# Designing a nanobody against ferrous iron transport protein A

The target is ferrous iron transport protein A: MSYTTGMELVPLCAMTAGETGLIREVDGTADFVKRLCEMGLSHGSEIQMLTPGTPCIVAVNHQRISLRGDDEMAIYVEILRPALKN

The starting nanobody, numbered sequentially along its chain, is: DVQLVESGGGLVQAGGSLGLSCAASGTISKILRMGWYRQAPGKQREMVATSFRRGITEYADSAKGRFTISRDNAKNTVYLQMNSLKPEDTAVYYCNYVIAVSPRYIDRYWGQGTQVTVSS

This is the structural model for those sequences.
């Protein structure tokens, strides 16, 4: 079974429990973006969806972070999938 | 509804250069990623270069140092400057835009492809 890794970019709110991805875009005011970056939510950071919903709970840098409504809709994640070569 | 048009492909000798462009038209909302991909006969399509908002770029190892992605946000156009071309760069090159249609919905658009052929 083959996968295309690194091609699927989705809003954080569309991730299902257990999915892991890389944060690619964070949209919002400069203060909002800075605050998320200080929490480890910046471009290239690995994120895992633990509990989907509003709010959702995610894992970043082995820390659990609760994100609410508009925050989670402003974060876009490239889903990581196993690459299996034939 | 978005339409992508690639241009700039063609035949070039090894060591030469080509510039590709891809313009998006139609109802354009927030563009999250612009990218160039290529597919040679019998091979899987592979990423060549991508550009995210805020100037962050990524390149395949095969493209680093030779290819440069750039963008003109005012024209909704992405470019790929390809230098020091090799026969193994021969492929159909596709542009890809990832667009946030709404906060919860992303659409993905592909161009028709433009052939790049590098002769030895």
């Amino acid at each position: 079974m083959s996968y295309t890794t690194g091609m699927e970019l989705v809003p954080l709110c569309a991730m299902t429990a257990g999915e892991t991805g890389l944060i690619r875009e964070v949209d919002g005011t400069a203060d909002f973006v800075k605050r998320l970056c200080e929490m480890g939510l910046s471009h290239g950071s690995e994120i895992q969806m633990l509990t989907p919903g509003t709010p959702c709970i995610v894992a970043v840098n082995h820390q659990r972070i609760s994100l609410r409504g508009d925050d989670e809709m402003a974060i876009y994640v490239e889903i990581l999938r196993p690459a299996l070569k034939n | 509804d978005v339409q992508l048009v690639e241009s700039g492909g063609g035949l070039v000798q090894a060591g030469g250069s080509l510039g590709l462009s891809c313009a998006a038209s139609g109802t354009i909302s927030k563009i999250l990623r612009m990218g160039w991909y290529r597919q040679a006969p019998g091979k899987q399509r592979e990423m060549v270069a991508t550009s995210f908002r805020r100037g962050i770029t990524e390149y395949a190892d095969s493209a680093k140092g030779r290819f440069t992605i750039s963008r003109d946000n005012a024209k909704n156009t992405v470019y790929l400057q390809m230098n020091s071309l090799k026969p193994e760069d021969t492929a159909v090159y596709y542009c890809n835009y990832v667009i946030a249609v709404s906060p919860r919905y992303i659409d993905r658009y592909w161009g028709q492809g433009t052939q790049v052929t590098v002769s030895s």

All structures and binding effects described here are computed, not measured.

## The CDR2 and CDR3 loops

Would F52H+R104Y+I106N make the binder better?

Result: Probably not; it looks worse. In the starting design, binder F52 rests against target R24 and H43, R104 against target C13 and M73, and I106 against target V10, P11 and Y76. The variant cannot be placed reliably, but the more polar histidine and asparagine may be poor replacements for hydrophobic packing.

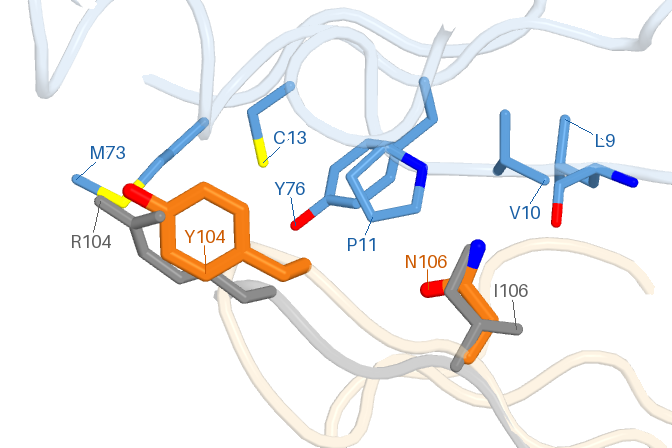
I106N and R104Y overlaid on the earlier pose, with old side chains in gray, new ones in orange, and target residues including V10, P11, C13 and Y76 in blue. Each close-up shows one of several predicted models, with close polar atoms joined by dashes; only those that persist from model to model count as bonds in the text.

Is R53F+V98I+P103W likely to harm binding?

Result: Yes, it is likely harmful. Binder R53 forms a salt bridge with target D27, which phenylalanine cannot do, while V98 and P103 touch target L9 and M73, respectively. Lost charge or added bulk could be responsible, but there is no dependable pose to tell which.

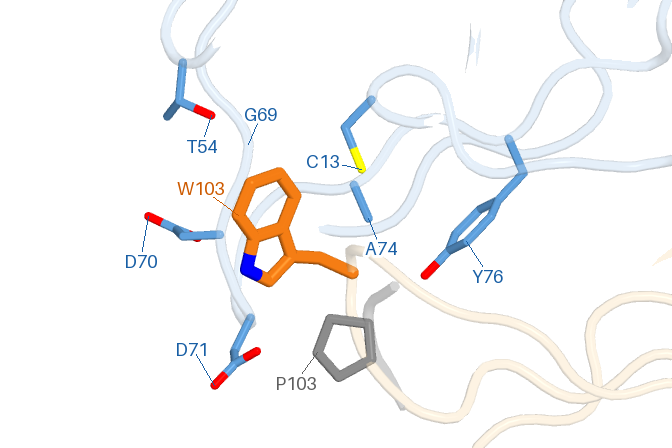
P103W near target C13, D70, D71 and Y76.

## Around the target's N-terminal segment

How does R33I+E58D+R108K affect affinity?

Result: Predicted affinity increases, and this becomes the best design so far. In CDR1, R33 only grazes the target, whereas I33 packs against target M7 and L9, plausibly a better match for those nonpolar side chains. Binder D58 loses the salt bridge to target R24, and K108 trades a hydrogen bond to the target's L9 backbone for one to T5 and a salt bridge with E8. The pose also shifts, so no single substitution can take the credit.

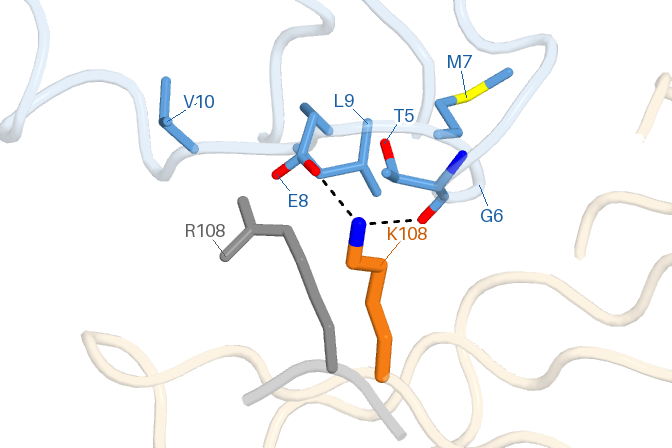
R108K beside target T5, E8 and L9.

Does R54S+V98L+P103G raise binding?

Result: It doesn't; predicted binding is flat, and the substitutions are not kept. Binder L98 reaches target M7 as well as L9, position 54 switches its hydrogen bond from target V26 to E25, and position 103 stays at the margin. Salt bridges to target D27 and E8 disappear elsewhere, so gains and losses may cancel.

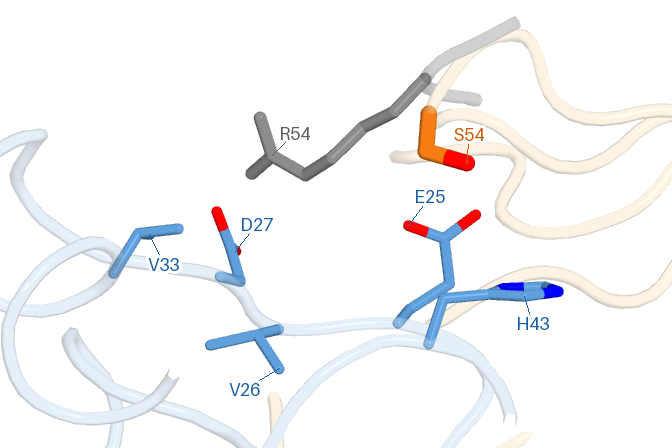
R54S near target E25, V26 and V33.

Does N96T send binding up, down or leave it flat?

Result: Down, in the prediction. Binder N96, at the base of CDR3, only brushes target G6, and T96 makes no lasting contact. The effect may be indirect: binder K108 loses its hydrogen bond to target T5, and W110 comes away from target T5 and G6.

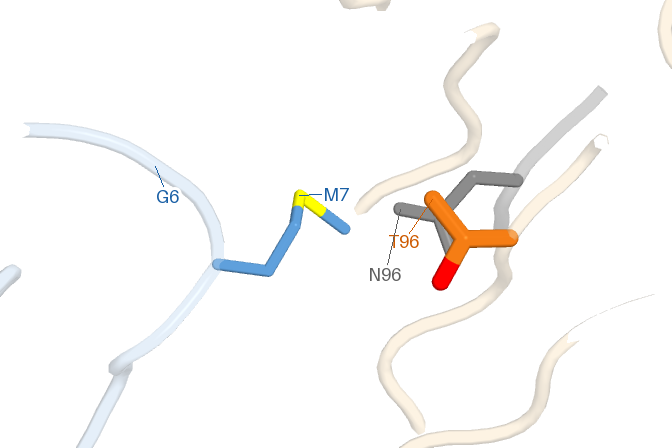
N96T beside target G6 and M7.

Would I33F improve the binder?

Result: Probably not; it looks unchanged, and I33 stays. Isoleucine touches target M7 and L9, while phenylalanine keeps only M7. New contacts from binder N96 and V98 to target M7 may make up the difference.

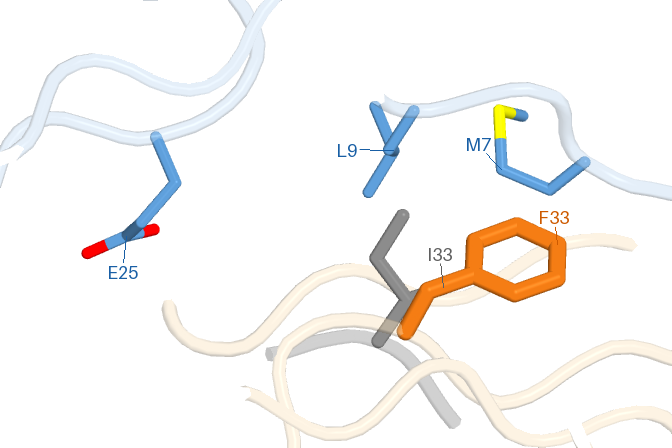
I33F with target M7, L9 and E25.

Is K30N+I106F+K108F likely to hurt binding?

Result: Yes, it is likely very harmful. The substitutions remove the charges that pair binder K30 with target D27 and K108 with target E8. They also put a ring where I106 fits against target L9, V10 and Y76. Either kind of change could matter, and the variant has no trustworthy pose.

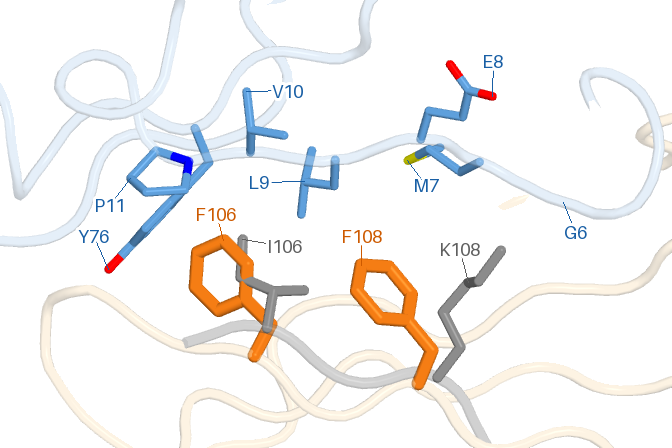
I106F and K108F near target E8, L9, V10 and Y76.

What does V98W do to affinity?

Result: Predicted affinity increases, and W98 is carried forward. Valine at this CDR3 position reaches only target L9, while tryptophan covers M7 too. The broader hydrophobic contact appears to outweigh the loss of binder K108's polar links to target T5 and E8.

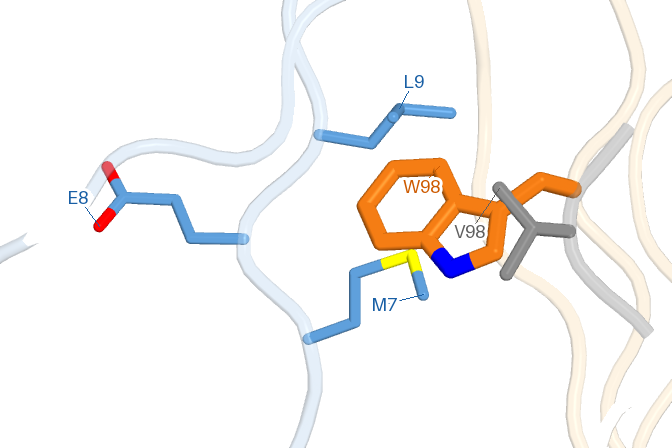
V98W beside target M7, E8 and L9.

## The surface around target R24 and Y76

Does F52W raise binding?

Result: It doesn't; it lowers predicted binding. Binder F52 in CDR2 sits against target M7, R24 and H43. Tryptophan gains target L9 and E25 but leaves H43, the pose shifts, and binder I33 loses target M7 and L9. The larger ring seems to gain its contacts at a neighbor's expense.

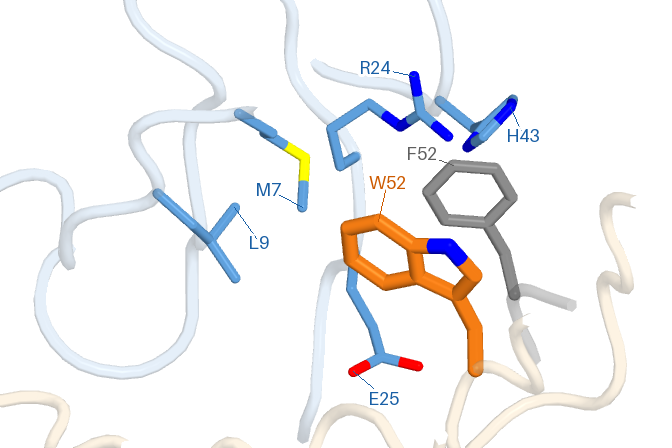
F52W among target M7, L9, R24, E25 and H43.

Is binding up, down or flat with K30G+L32D+F52L+I106M?

Result: Sharply down, by prediction. Glycine cannot keep K30's salt bridge to target D27, and aspartate puts a charge where L32 meets target Y76. The packing side chains at binder positions 52 and 106 change too. Without a reliable pose, these possible causes cannot be separated.

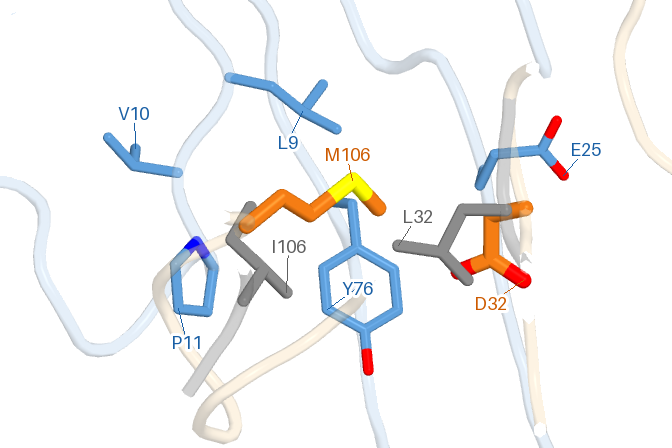
I106M and L32D overlaid on the earlier pose, near target L9, V10, E25 and Y76.

Would L32P make the binder better?

Result: Probably not; it looks far worse. Proline touches target Y76 just as leucine does, but the binder shifts, with I33 losing target M7 and I106 losing target V10 and P11. Proline restricts the backbone and lacks an amide hydrogen, so it may distort CDR1.

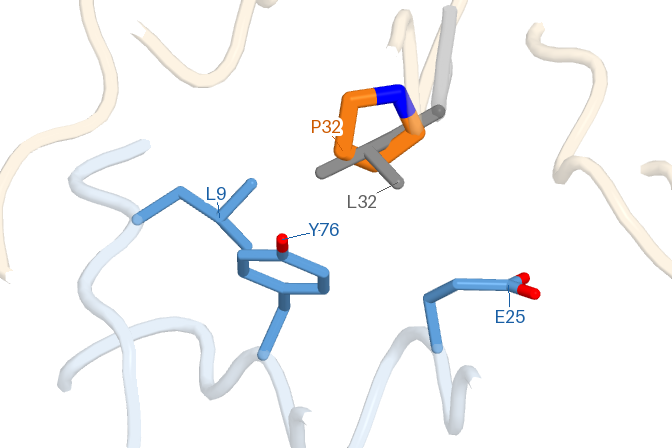
L32P near target L9, E25 and Y76.

## The loops facing target D27 and H43

Is I56F+A100R+R104H+K108N likely to harm binding?

Result: No, it is likely beneficial, and it becomes the best design so far. Binder A100 hardly reaches target Y76, whereas R100 lies against it and forms a salt bridge with target D27. Binder positions 56 and 104 keep their contacts with target H43 and C13, and 108 goes from marginal contact to none that lasts. R100 is a plausible source of the gain, though this trial does not isolate it.

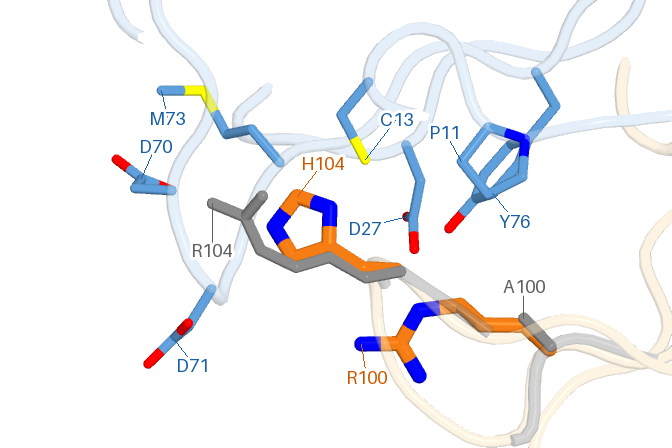
R104H and A100R near target C13, D27 and Y76.

How does F52W+R100K+S102L+P103I affect affinity?

Result: Predicted affinity decreases greatly. Binder K100 keeps the salt bridge to target D27 but leaves Y76. Binder I103 moves to target D71 and E72, giving up P103's backbone hydrogen bond to Y76, and L102 finds no steady partner. Loosening the hold on target Y76 may explain the drop, although W52, which keeps F52's contacts here, is already unfavorable alone.

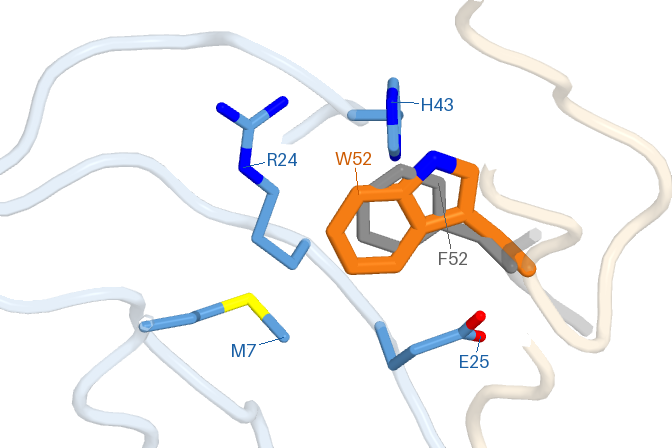
F52W with target M7, R24, E25 and H43.

Does F56I+W98V+R100P+I106V raise binding?

Result: It doesn't; predicted binding falls steeply. Binder I56 still touches target H43, but V98 loses target M7, P100 loses the salt bridge to target D27, and V106 loses target V10. The shorter side chains seem to thin the interface in several places at once.

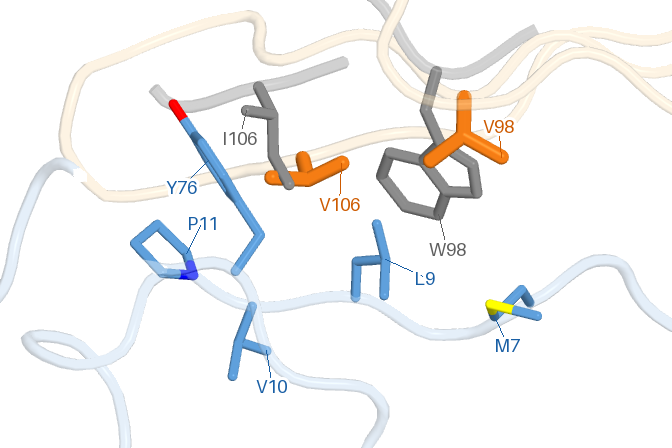
I106V and W98V near target M7, L9, V10 and Y76.

Does K30R+I33Q+F52L move binding up, down or not at all?

Result: Far down, in the prediction. Binder R30 preserves the salt bridge with target D27. Polar Q33, however, gives up I33's packing on target M7, L9 and E25, and L52 retains only target R24. Binder W98 also loses target M7, which suggests that uncovering this methionine is part of the cost.

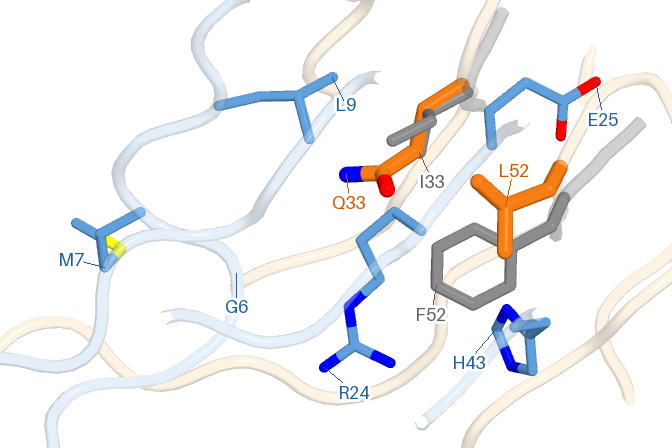
F52L and I33Q near target M7, L9, R24 and H43.

Would F52Y+F56I+W98I+H104R improve the binder?

Result: Probably not; it looks worse. Binder Y52 loses target E25, R104 moves from target C13 to M73, and I56 and I98 keep their predecessors' partners. These modest changes do not clearly explain the decline.

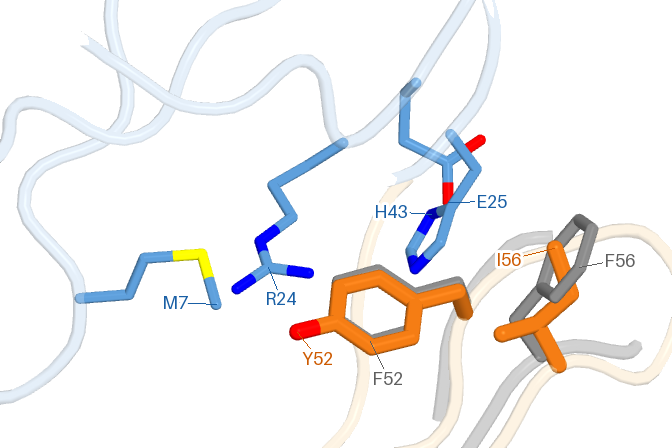
F52Y and F56I near target M7, R24, E25 and H43.

Is K30G+I33V+F56N+R100L likely to hurt binding?

Result: Yes, it is likely very harmful. Binder positions 30 and 100 lose their salt bridges to target D27, and V33 keeps target M7 but no longer reaches L9 or E25. Binder N56 still meets target H43. Lost charge pairing and reduced packing may both contribute.

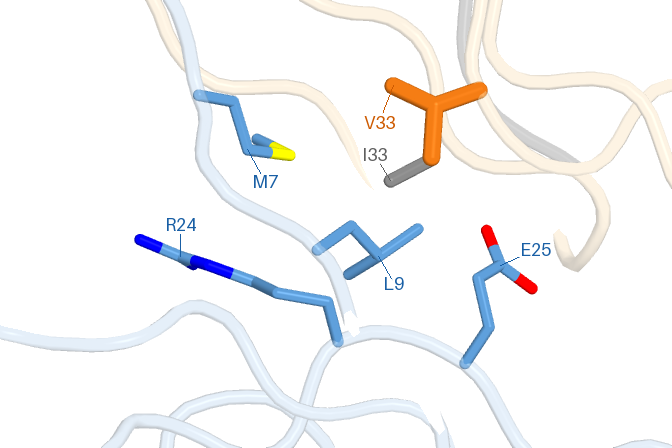
I33V with target M7, L9, R24 and E25.

## CDR3 and the patch around target P11

What effect does I106L have on affinity?

Result: There is no discernible effect on predicted affinity, so the best design so far keeps I106. Both side chains nestle against target L9, V10, P11 and Y76. They match in size and hydrophobicity, and this patch appears to accept either branching pattern.

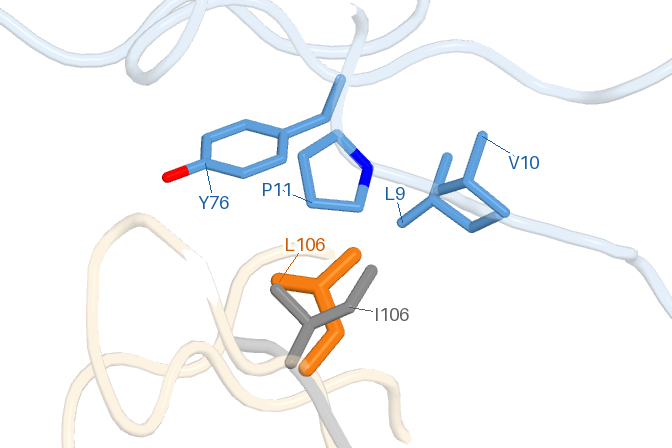
I106L against target L9, V10, P11 and Y76.

Does F56I+H104R+I106L raise binding?

Result: It does, in the prediction, and the substitutions are kept. Binder I56 stays on target H43, L106 holds the same patch, and R104 moves from target C13 to M73. Since I106L alone is neutral, the gain probably involves restoring the starting residues at 56 or 104, perhaps in combination with leucine. Those reversions also appear in the unfavorable F52Y+F56I+W98I+H104R variant, which casts suspicion on F52Y or W98I there.

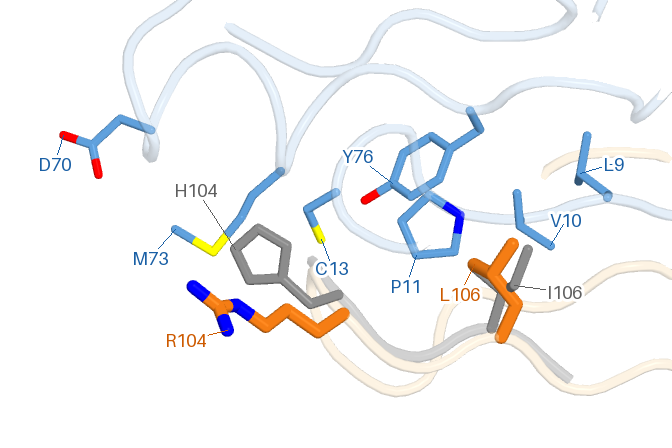
I106L and H104R near target P11, C13, M73 and Y76.

## The whole interface

That last variant is the best design overall: DVQLVESGGGLVQAGGSLGLSCAASGTISKILIMGWYRQAPGKQREMVATSFRRGITDYADSAKGRFTISRDNAKNTVYLQMNSLKPEDTAVYYCNYWIRVSPRYLDNYWGQGTQVTVSS

It differs from the start by R33I+E58D+V98W+A100R+I106L+R108N and is predicted to bind far better, with a confidently modelled interface. Besides the loop contacts, binder Y37, Q44, R45, M47, T50 and D58 meet the target's N-terminal tail.

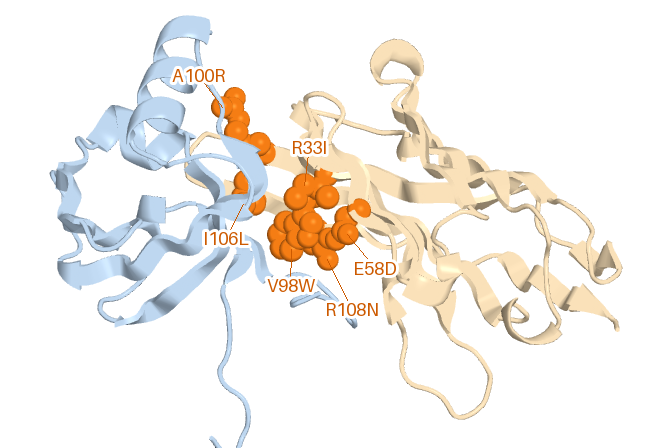
The final complex, with the target in pale blue, the binder in pale orange and side chains that differ from the start as orange spheres.

The predictions favor hydrophobic cover for target M7 and L9, supplied by isoleucine at binder position 33, where phenylalanine is tolerated, and tryptophan at 98. They favor leucine or isoleucine at 106 for the patch formed by target L9, V10, P11 and Y76, and phenylalanine at 52 against target M7, R24 and H43.

Around target D27, the favored designs carry positive side chains: binder K30, R53 and R100. Arginine at 100 also reaches target Y76, alongside binder L32 and the backbone of P103. Binder I56 and R104 belong to the best combination, though their separate roles are unresolved.

The clearest substitutions to avoid are L32P, F52W and N96T, each predicted to weaken binding alone. The combined trials also argue, less directly, against removing the positive charges around target D27 or putting small or polar side chains in place of the binder's hydrophobic residues at 32, 33, 52, 98 and 106.